User: How can a binder grip a helix that mixes greasy side chains with a polar glutamine, flanked by strands whose backbones offer hydrogen bonds? That is the problem posed by this site on UPF0102 protein SAMN04488120_10392, from Gammaproteobacteria.

Target: MIRGAQAEDAALALLQRRGLELVARNFRCRGGELDLVMLDDDVLVIVEVRARTHPGFAGAAESVDARKRARLVAATQMFLLAYPHHAQRAVRFDLVAYDGNRAEWIQAAFDG

Starting nanobody: EVQLVESGGGLVRAGGSLRLSCAASLRTSDDYNYIIGWFRQDPGKEREFVAAISWSISITSYPDSVKGRFTISKDNARNAVYLQMNNLKPEDTAVYYCAVQSFDLKAKTFTLYWGQGTQVTVSS

The predicted pose of the binder on its target:
Amino acid sequence: MIRGAQAEDAALALLQRRGLELVARNFRCRGGELDLVMLDDDVLVIVEVRARTHPGFAGAAESVDARKRARLVAATQMFLLAYPHHAQRAVRFDLVAYDGNRAEWIQAAFDG
Amino acid sequence: EVQLVESGGGLVRAGGSLRLSCAASLRTSDDYNYIIGWFRQDPGKEREFVAAISWSISITSYPDSVKGRFTISKDNARNAVYLQMNNLKPEDTAVYYCAVQSFDLKAKTFTLYWGQGTQVTVSS
Repeated sequence: MIRGAQAEDAALALLQRRGLELVARNFRCRGGELDLVMLDDDVLVIVEVRARTHPGFAGAAESVDARKRARLVAATQMFLLAYPHHAQRAVRFDLVAYDGNRAEWIQAAFDG
Repeated sequence: EVQLVESGGGLVRAGGSLRLSCAASLRTSDDYNYIIGWFRQDPGKEREFVAAISWSISITSYPDSVKGRFTISKDNARNAVYLQMNNLKPEDTAVYYCAVQSFDLKAKTFTLYWGQGTQVTVSS
């Protein structure tokens, strides 16, 4: 069973095997945080990592809500103020969801 | 069209306090998120991030160099953002710029607008 920090480590390894480059992890500001910040070619990818322990629930992919989305956008904006050499990149928001030990990588998990 | 009007810079002794103000005219639109913040710049160096606050929600960010000494706040009724700077040190001497960052929610790209800057000088 994968939890918190283990899920982030596993997600990072998965994404690196898929060719993404790590920029930052666990970026924090007051009221918001980013789990993983990655590069996919020229695209800055904000990766949320979720883990679940209940097989009977809907998959972790369905758990991103509007309030979480607003906080992720604001935290990304704060990140780009702190690291302005990334500010010209397009941004994508991905989800890596663990259902038990199986990972599901959902690219562009919330567009709009 | 984002318009920024800065005030509050000046000369202060080390250990003192100063409050910077930025009046910001933002377009109301569901297509953009706005963050208002402050940067500072020594001659010959790049601008350094100092503080930021999201316009619509209570999210703030500070680098370690000013955390605990500087506080950013907003007043939506006055369309203003403030930087309260306490326990000032000579190394805080710089030109301070108000900035507005807009994020286009559809294109997922950023635009950054700058004020003209205000000098803060901290003497020993």

Advisor: It has to combine nonpolar contact with hydrogen bonding. This nanobody covers target Met78 and Leu81, and hydrogen-bonds to target Gln77 and the backbone of Arg30. All structures and binding outcomes here are computed rather than measured. Each mutant is built on the template, meaning the best binder so far.

User: Claim: the mutant with threonine in place of Ser58 binds better than the template. Agree or disagree?

Advisor: Disagree; predicted binding is about equal. Either residue only grazes target Arg30, so the extra methyl adds no evident contact. Ser58 stays.

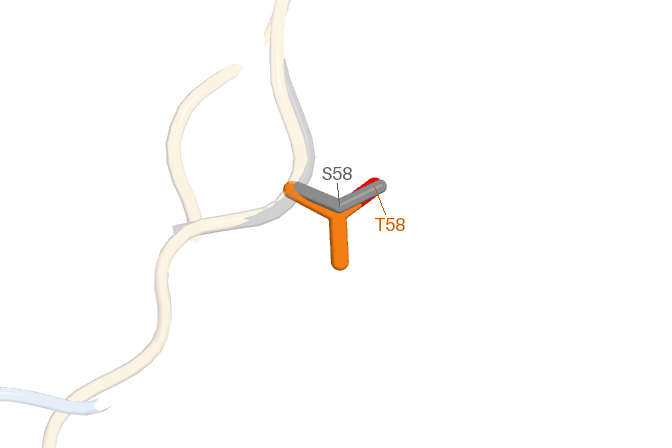
Threonine in place of Ser58, old side chain gray and new orange; target residues, otherwise blue, are too distant to appear. In every panel, a dashed line is a polar contact in that particular model; a bond that most other predictions lack is treated as absent in the text.

User: How does glycine in place of Ile57 alter the interaction?

Advisor: The predicted interaction is essentially unaltered, and Ile57 stays. Glycine gives up faint contacts with target Ala70 and Ala74, while binder Gln101 gains a backbone hydrogen bond to target Gln77.

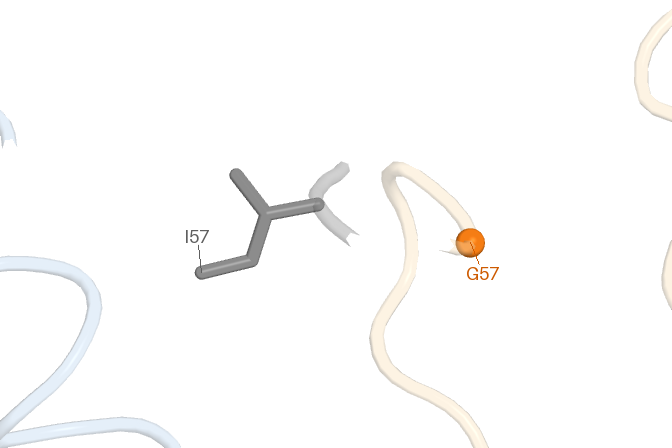
Glycine in place of Ile57, with the old binder overlaid on the new pose.

User: Do serine in place of Phe103 and leucine in place of Lys108 compromise recognition?

Advisor: Yes, predicted recognition suffers badly, so neither is kept. Phe103 rests against target Val73 and Gln77, while Lys108 skims the region around target Val91. The mutant cannot be placed reliably. Losing the aromatic ring is a plausible cause, but the changes are not separated.

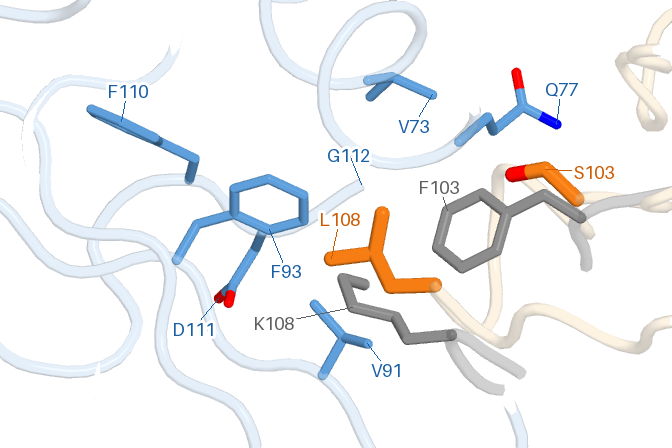
Serine in place of Phe103 and leucine in place of Lys108, near target Val73, Gln77, Val91 and Phe93.

User: Claim: valine in place of Ile35, with methionine in place of Lys108, beats the template. Agree?

Advisor: Agree, it is predicted to bind better and becomes the template. Val35 keeps isoleucine's contacts with target Gln77, Met78 and Leu81. Met108 settles against target Phe93, where lysine made only glancing contacts nearby. A flexible, uncharged chain suits an aromatic neighbor, though either change may contribute.

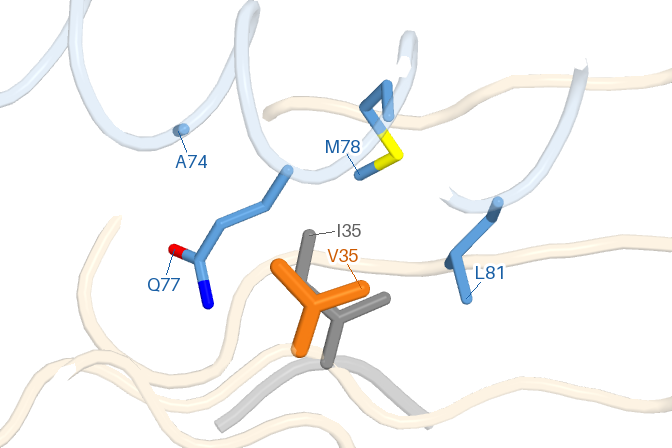
Valine in place of Ile35, with target Ala74, Gln77, Met78 and Leu81.

User: What does tryptophan in place of Ser54 do to the interaction?

Advisor: The predicted interaction is greatly diminished, so Ser54 stays. Serine lies just within reach of target Ala74 and Met78. The mutant has no dependable bound structure, perhaps because a bulky ring cannot fit so near the helix.

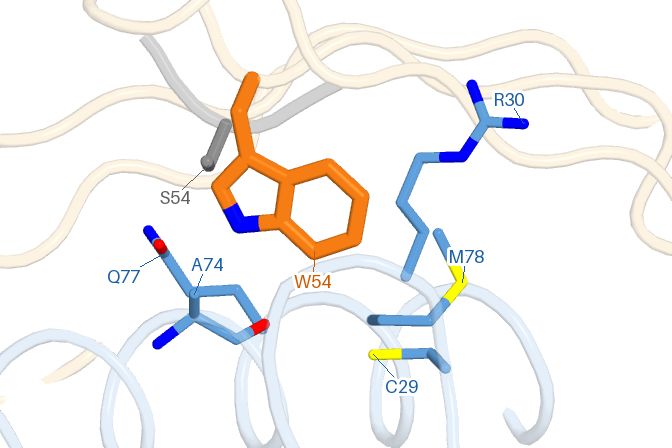
Tryptophan in place of Ser54, near target Cys29, Ala74 and Met78.

User: Is recognition compromised by methionine in place of Ser54 plus glutamine in place of Thr60?

Advisor: Yes, severely in the prediction, and both are dropped. The template pairs Thr60's backbone with that of target Arg30, whereas the mutant's placement is uncertain. Crowding at binder position 54 could again be responsible, although glutamine may share the blame.

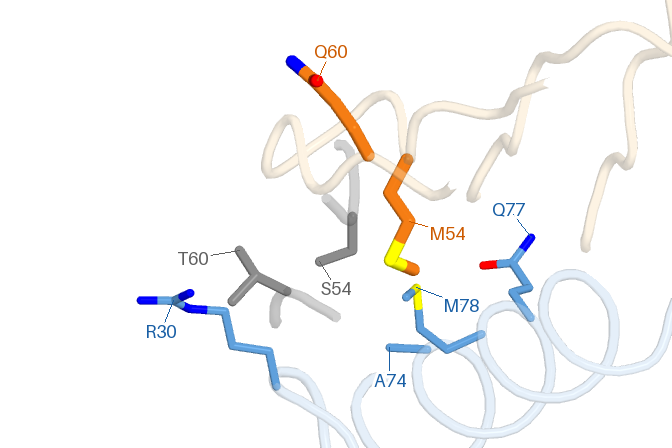
Methionine in place of Ser54 and glutamine in place of Thr60, near target Arg30, Ala74 and Met78.

User: Claim: valine in place of Ala52 and isoleucine in place of Thr60 make a better binder. Agree?

Advisor: Disagree; predicted binding is far worse, and the template stands. Ala52 sits against target Met78, and Thr60 bonds to target Arg30. No trustworthy arrangement emerges for the mutant, so the idea that branched valine crowds the methionine remains a guess.

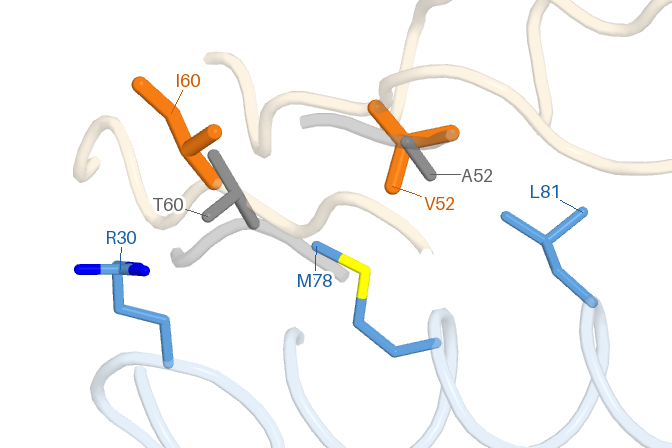
Valine in place of Ala52 and isoleucine in place of Thr60, with target Arg30, Met78 and Leu81.

User: State how leucine in place of Tyr34 alters the interaction.

Advisor: It leaves the modelled interaction much the same. Both residues merely brush target Gln77, suggesting that the ring contributes little there. Tyr34 remains.

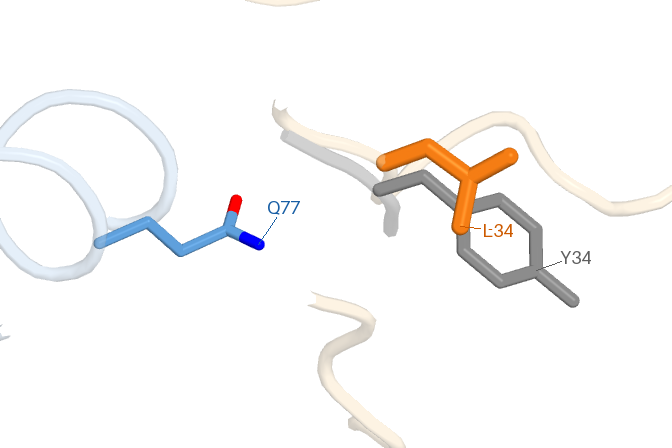
Leucine in place of Tyr34, beside target Gln77.

User: Do threonine in place of Asn33 and tyrosine in place of Ser54 compromise recognition?

Advisor: Yes, predicted recognition falls sharply, and neither is kept. Asn33 touches target Val73 and makes a backbone hydrogen bond to target Gln77. The mutant's contacts cannot be assigned, but another large residue at position 54 fits the crowding explanation, without clearing threonine.

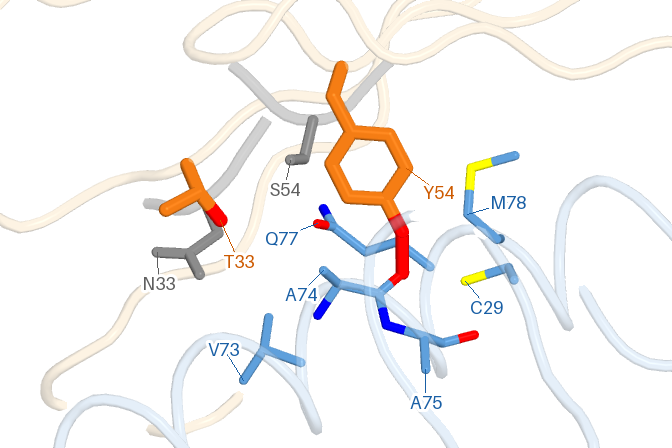
Threonine in place of Asn33 and tyrosine in place of Ser54, near target Val73, Ala74, Gln77 and Met78.

User: Claim: valine in place of Ile59, with histidine in place of Ser102, improves binding. Agree?

Advisor: Disagree; computed binding is about equal, so the template holds. Val59 keeps contact with target Gly31 and trades target Arg71 for Cys29, Ala74 and Met78. His102, like serine, hardly reaches target Gln77, and binder Asn33 loses target Val73. The gains and losses may cancel.

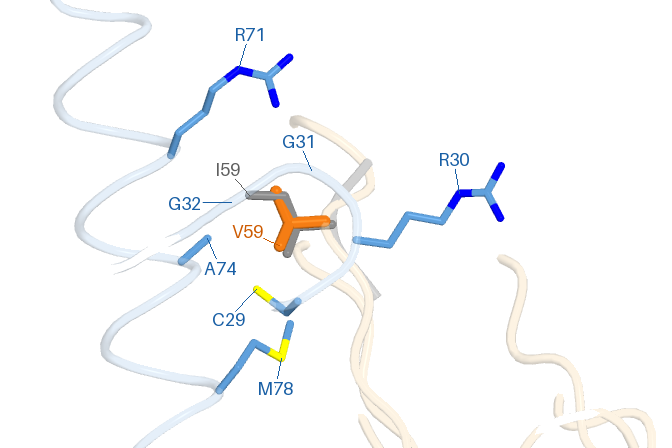
Valine in place of Ile59, near target Cys29, Gly31, Arg71, Ala74 and Met78.

User: How do tyrosine in place of Leu105 and leucine in place of the binder's Phe110 alter the interaction?

Advisor: The predicted interaction is enhanced, and both enter the template. Tyr105 reaches target Val73, where leucine had no lasting contact. Leu110 keeps target Gln77 and Leu80 but releases Val91, which now meets binder Phe103 and pairs backbones with binder Met108. Binder Asn33 also gains a hydrogen bond to target Gln77. A smaller residue at 110 may let this loop, CDR3, settle closer, though neither change is isolated.

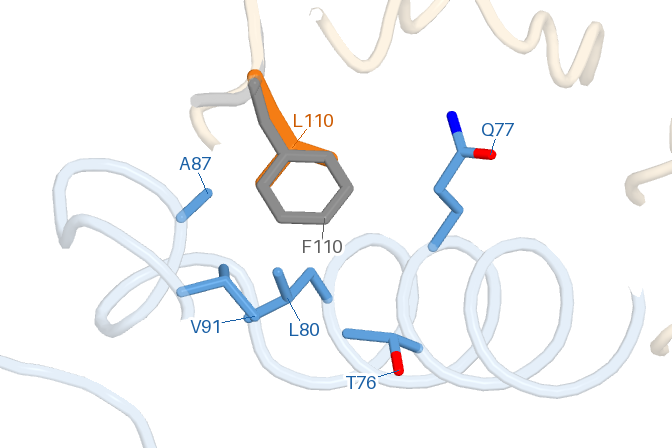
Leucine in place of binder Phe110, near target Gln77, Leu80 and Val91.

User: Do leucine in place of Ile57 and phenylalanine in place of Tyr105 compromise recognition?

Advisor: Yes, predicted recognition is compromised, so both are discarded. Ile57 by now lies against target Ala70 and Arg71, as does leucine, and either ring at 105 meets target Val73. Binder Ile59 loses target Met78, but contacts at the changed positions do not explain the decline.

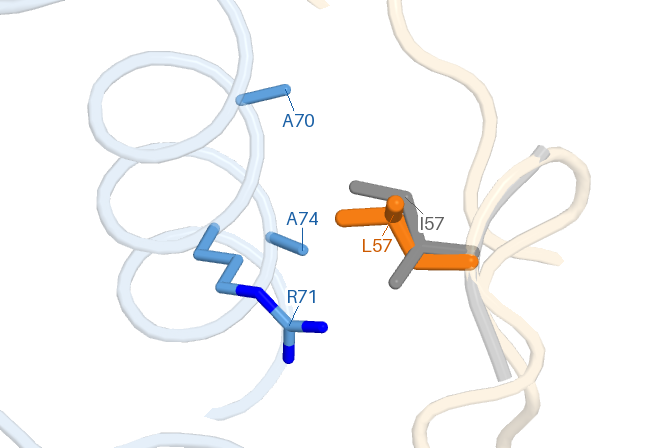
Leucine in place of Ile57, with target Ala70, Arg71 and Ala74.

User: Claim: valine in place of Leu110 outdoes the template. Agree or disagree?

Advisor: Agree, it is expected to bind better and is carried forward. Valine retains target Leu80 and exchanges target Gln77 for Ala87. This change acts alone, suggesting that a compact hydrophobic side chain fits that nonpolar patch better.

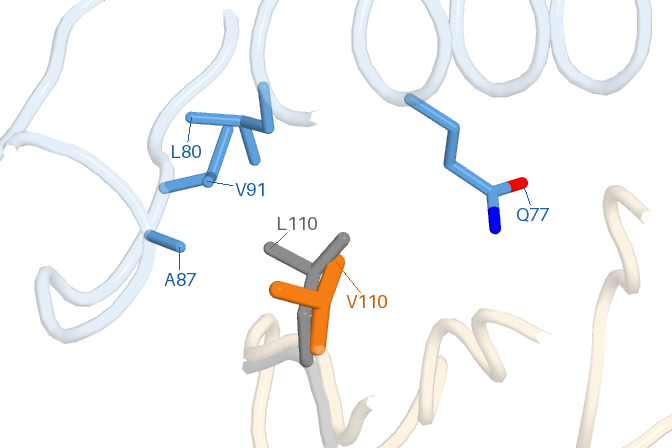
Valine in place of Leu110, with target Gln77, Leu80, Ala87 and Val91.

User: State the effect of phenylalanine in place of Thr60.

Advisor: The predicted interaction is about the same, and Thr60 stays. The backbone hydrogen bond to target Arg30 survives, and the ring also leans on that arginine without evident benefit. Bulk itself therefore seems tolerable here.

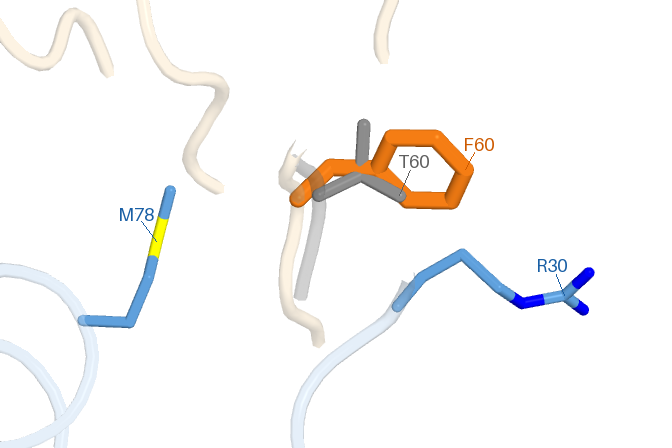
Phenylalanine in place of Thr60, with target Arg30 and Met78.

User: Does recognition suffer with valine in place of Thr60 and arginine in place of Ser61?

Advisor: Yes, it is predicted to weaken, and the template stands. Val60 keeps the backbone bond and adds contact with target Arg30. Arg61 extends beyond serine's partner, target Met78, to Phe27 and Cys29. Binder Ile57 and Ile59 gain target Ala70 and Cys29, respectively. These added contacts do not explain the loss, though placing a charge among nonpolar groups may be costly.

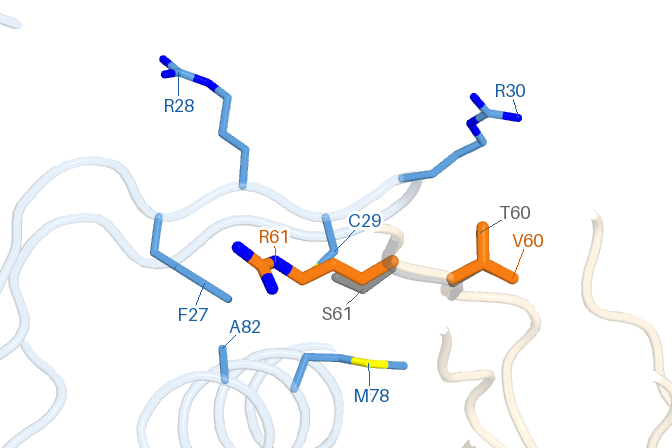
Valine in place of Thr60 and arginine in place of Ser61, near target Phe27, Cys29, Arg30 and Met78.

User: Claim: asparagine in place of Ser58 gives a better binder. Agree?

Advisor: Disagree; modelled binding is about equal, so serine remains. Asparagine grazes target Gly31 as well as Arg30, but engages neither firmly.

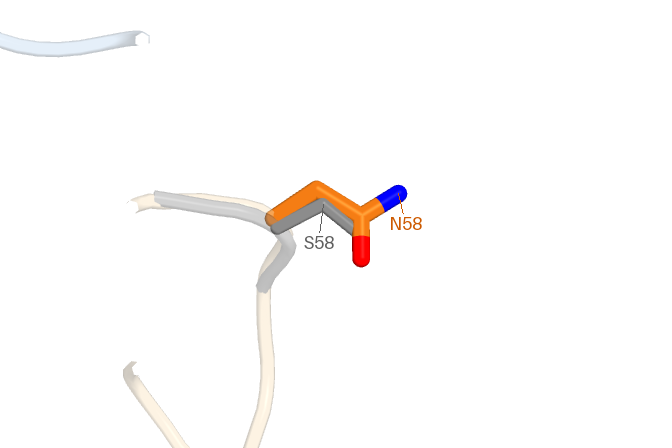
Asparagine in place of Ser58, with no target residue near enough to show.

User: Which design is best overall?

Advisor: The one carrying Val35, Tyr105, Met108 and Val110. It is predicted to bind far better than the starting nanobody, with a confidently modelled interface.

Its sequence: EVQLVESGGGLVRAGGSLRLSCAASLRTSDDYNYVIGWFRQDPGKEREFVAAISWSISITSYPDSVKGRFTISKDNARNAVYLQMNNLKPEDTAVYYCAVQSFDYKAMTVTLYWGQGTQVTVSS

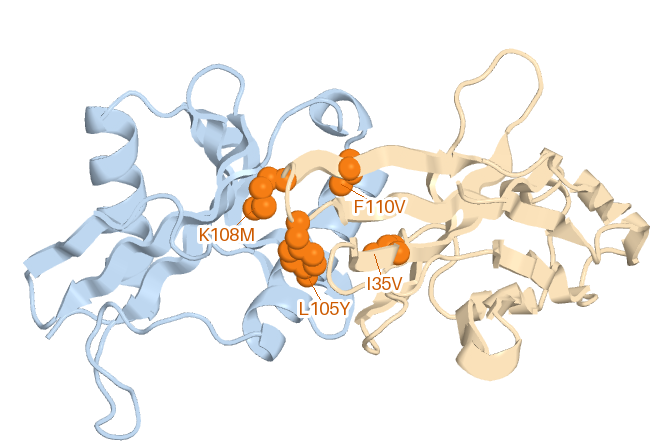
The final complex, target pale blue and binder pale orange, with side chains changed from the start as orange spheres.

User: What does this target want from a binder?

Advisor: The predictions favor nonpolar cover around a hydrogen-bonded glutamine. Binder Asn33 and Gln101 supply polar partners for target Gln77, while binder Val35, Phe39, Phe49, Ala52 and Ile59 cover target Met78 and Leu81. On the flanking strands, binder Thr60 and Met108 pair backbones with target Arg30 and Val91.

In CDR3, they favor aromatic rings at 103 and 105 against target Val73, methionine at 108 against target Phe93, and compact valine at 110 against target Leu80 and Ala87. Only that valine's benefit is shown in isolation.

They disfavor bulk at binder position 54. On the weaker evidence of paired changes, they also argue against enlarging Ala52, removing the ring of Phe103, or putting arginine in place of Ser61.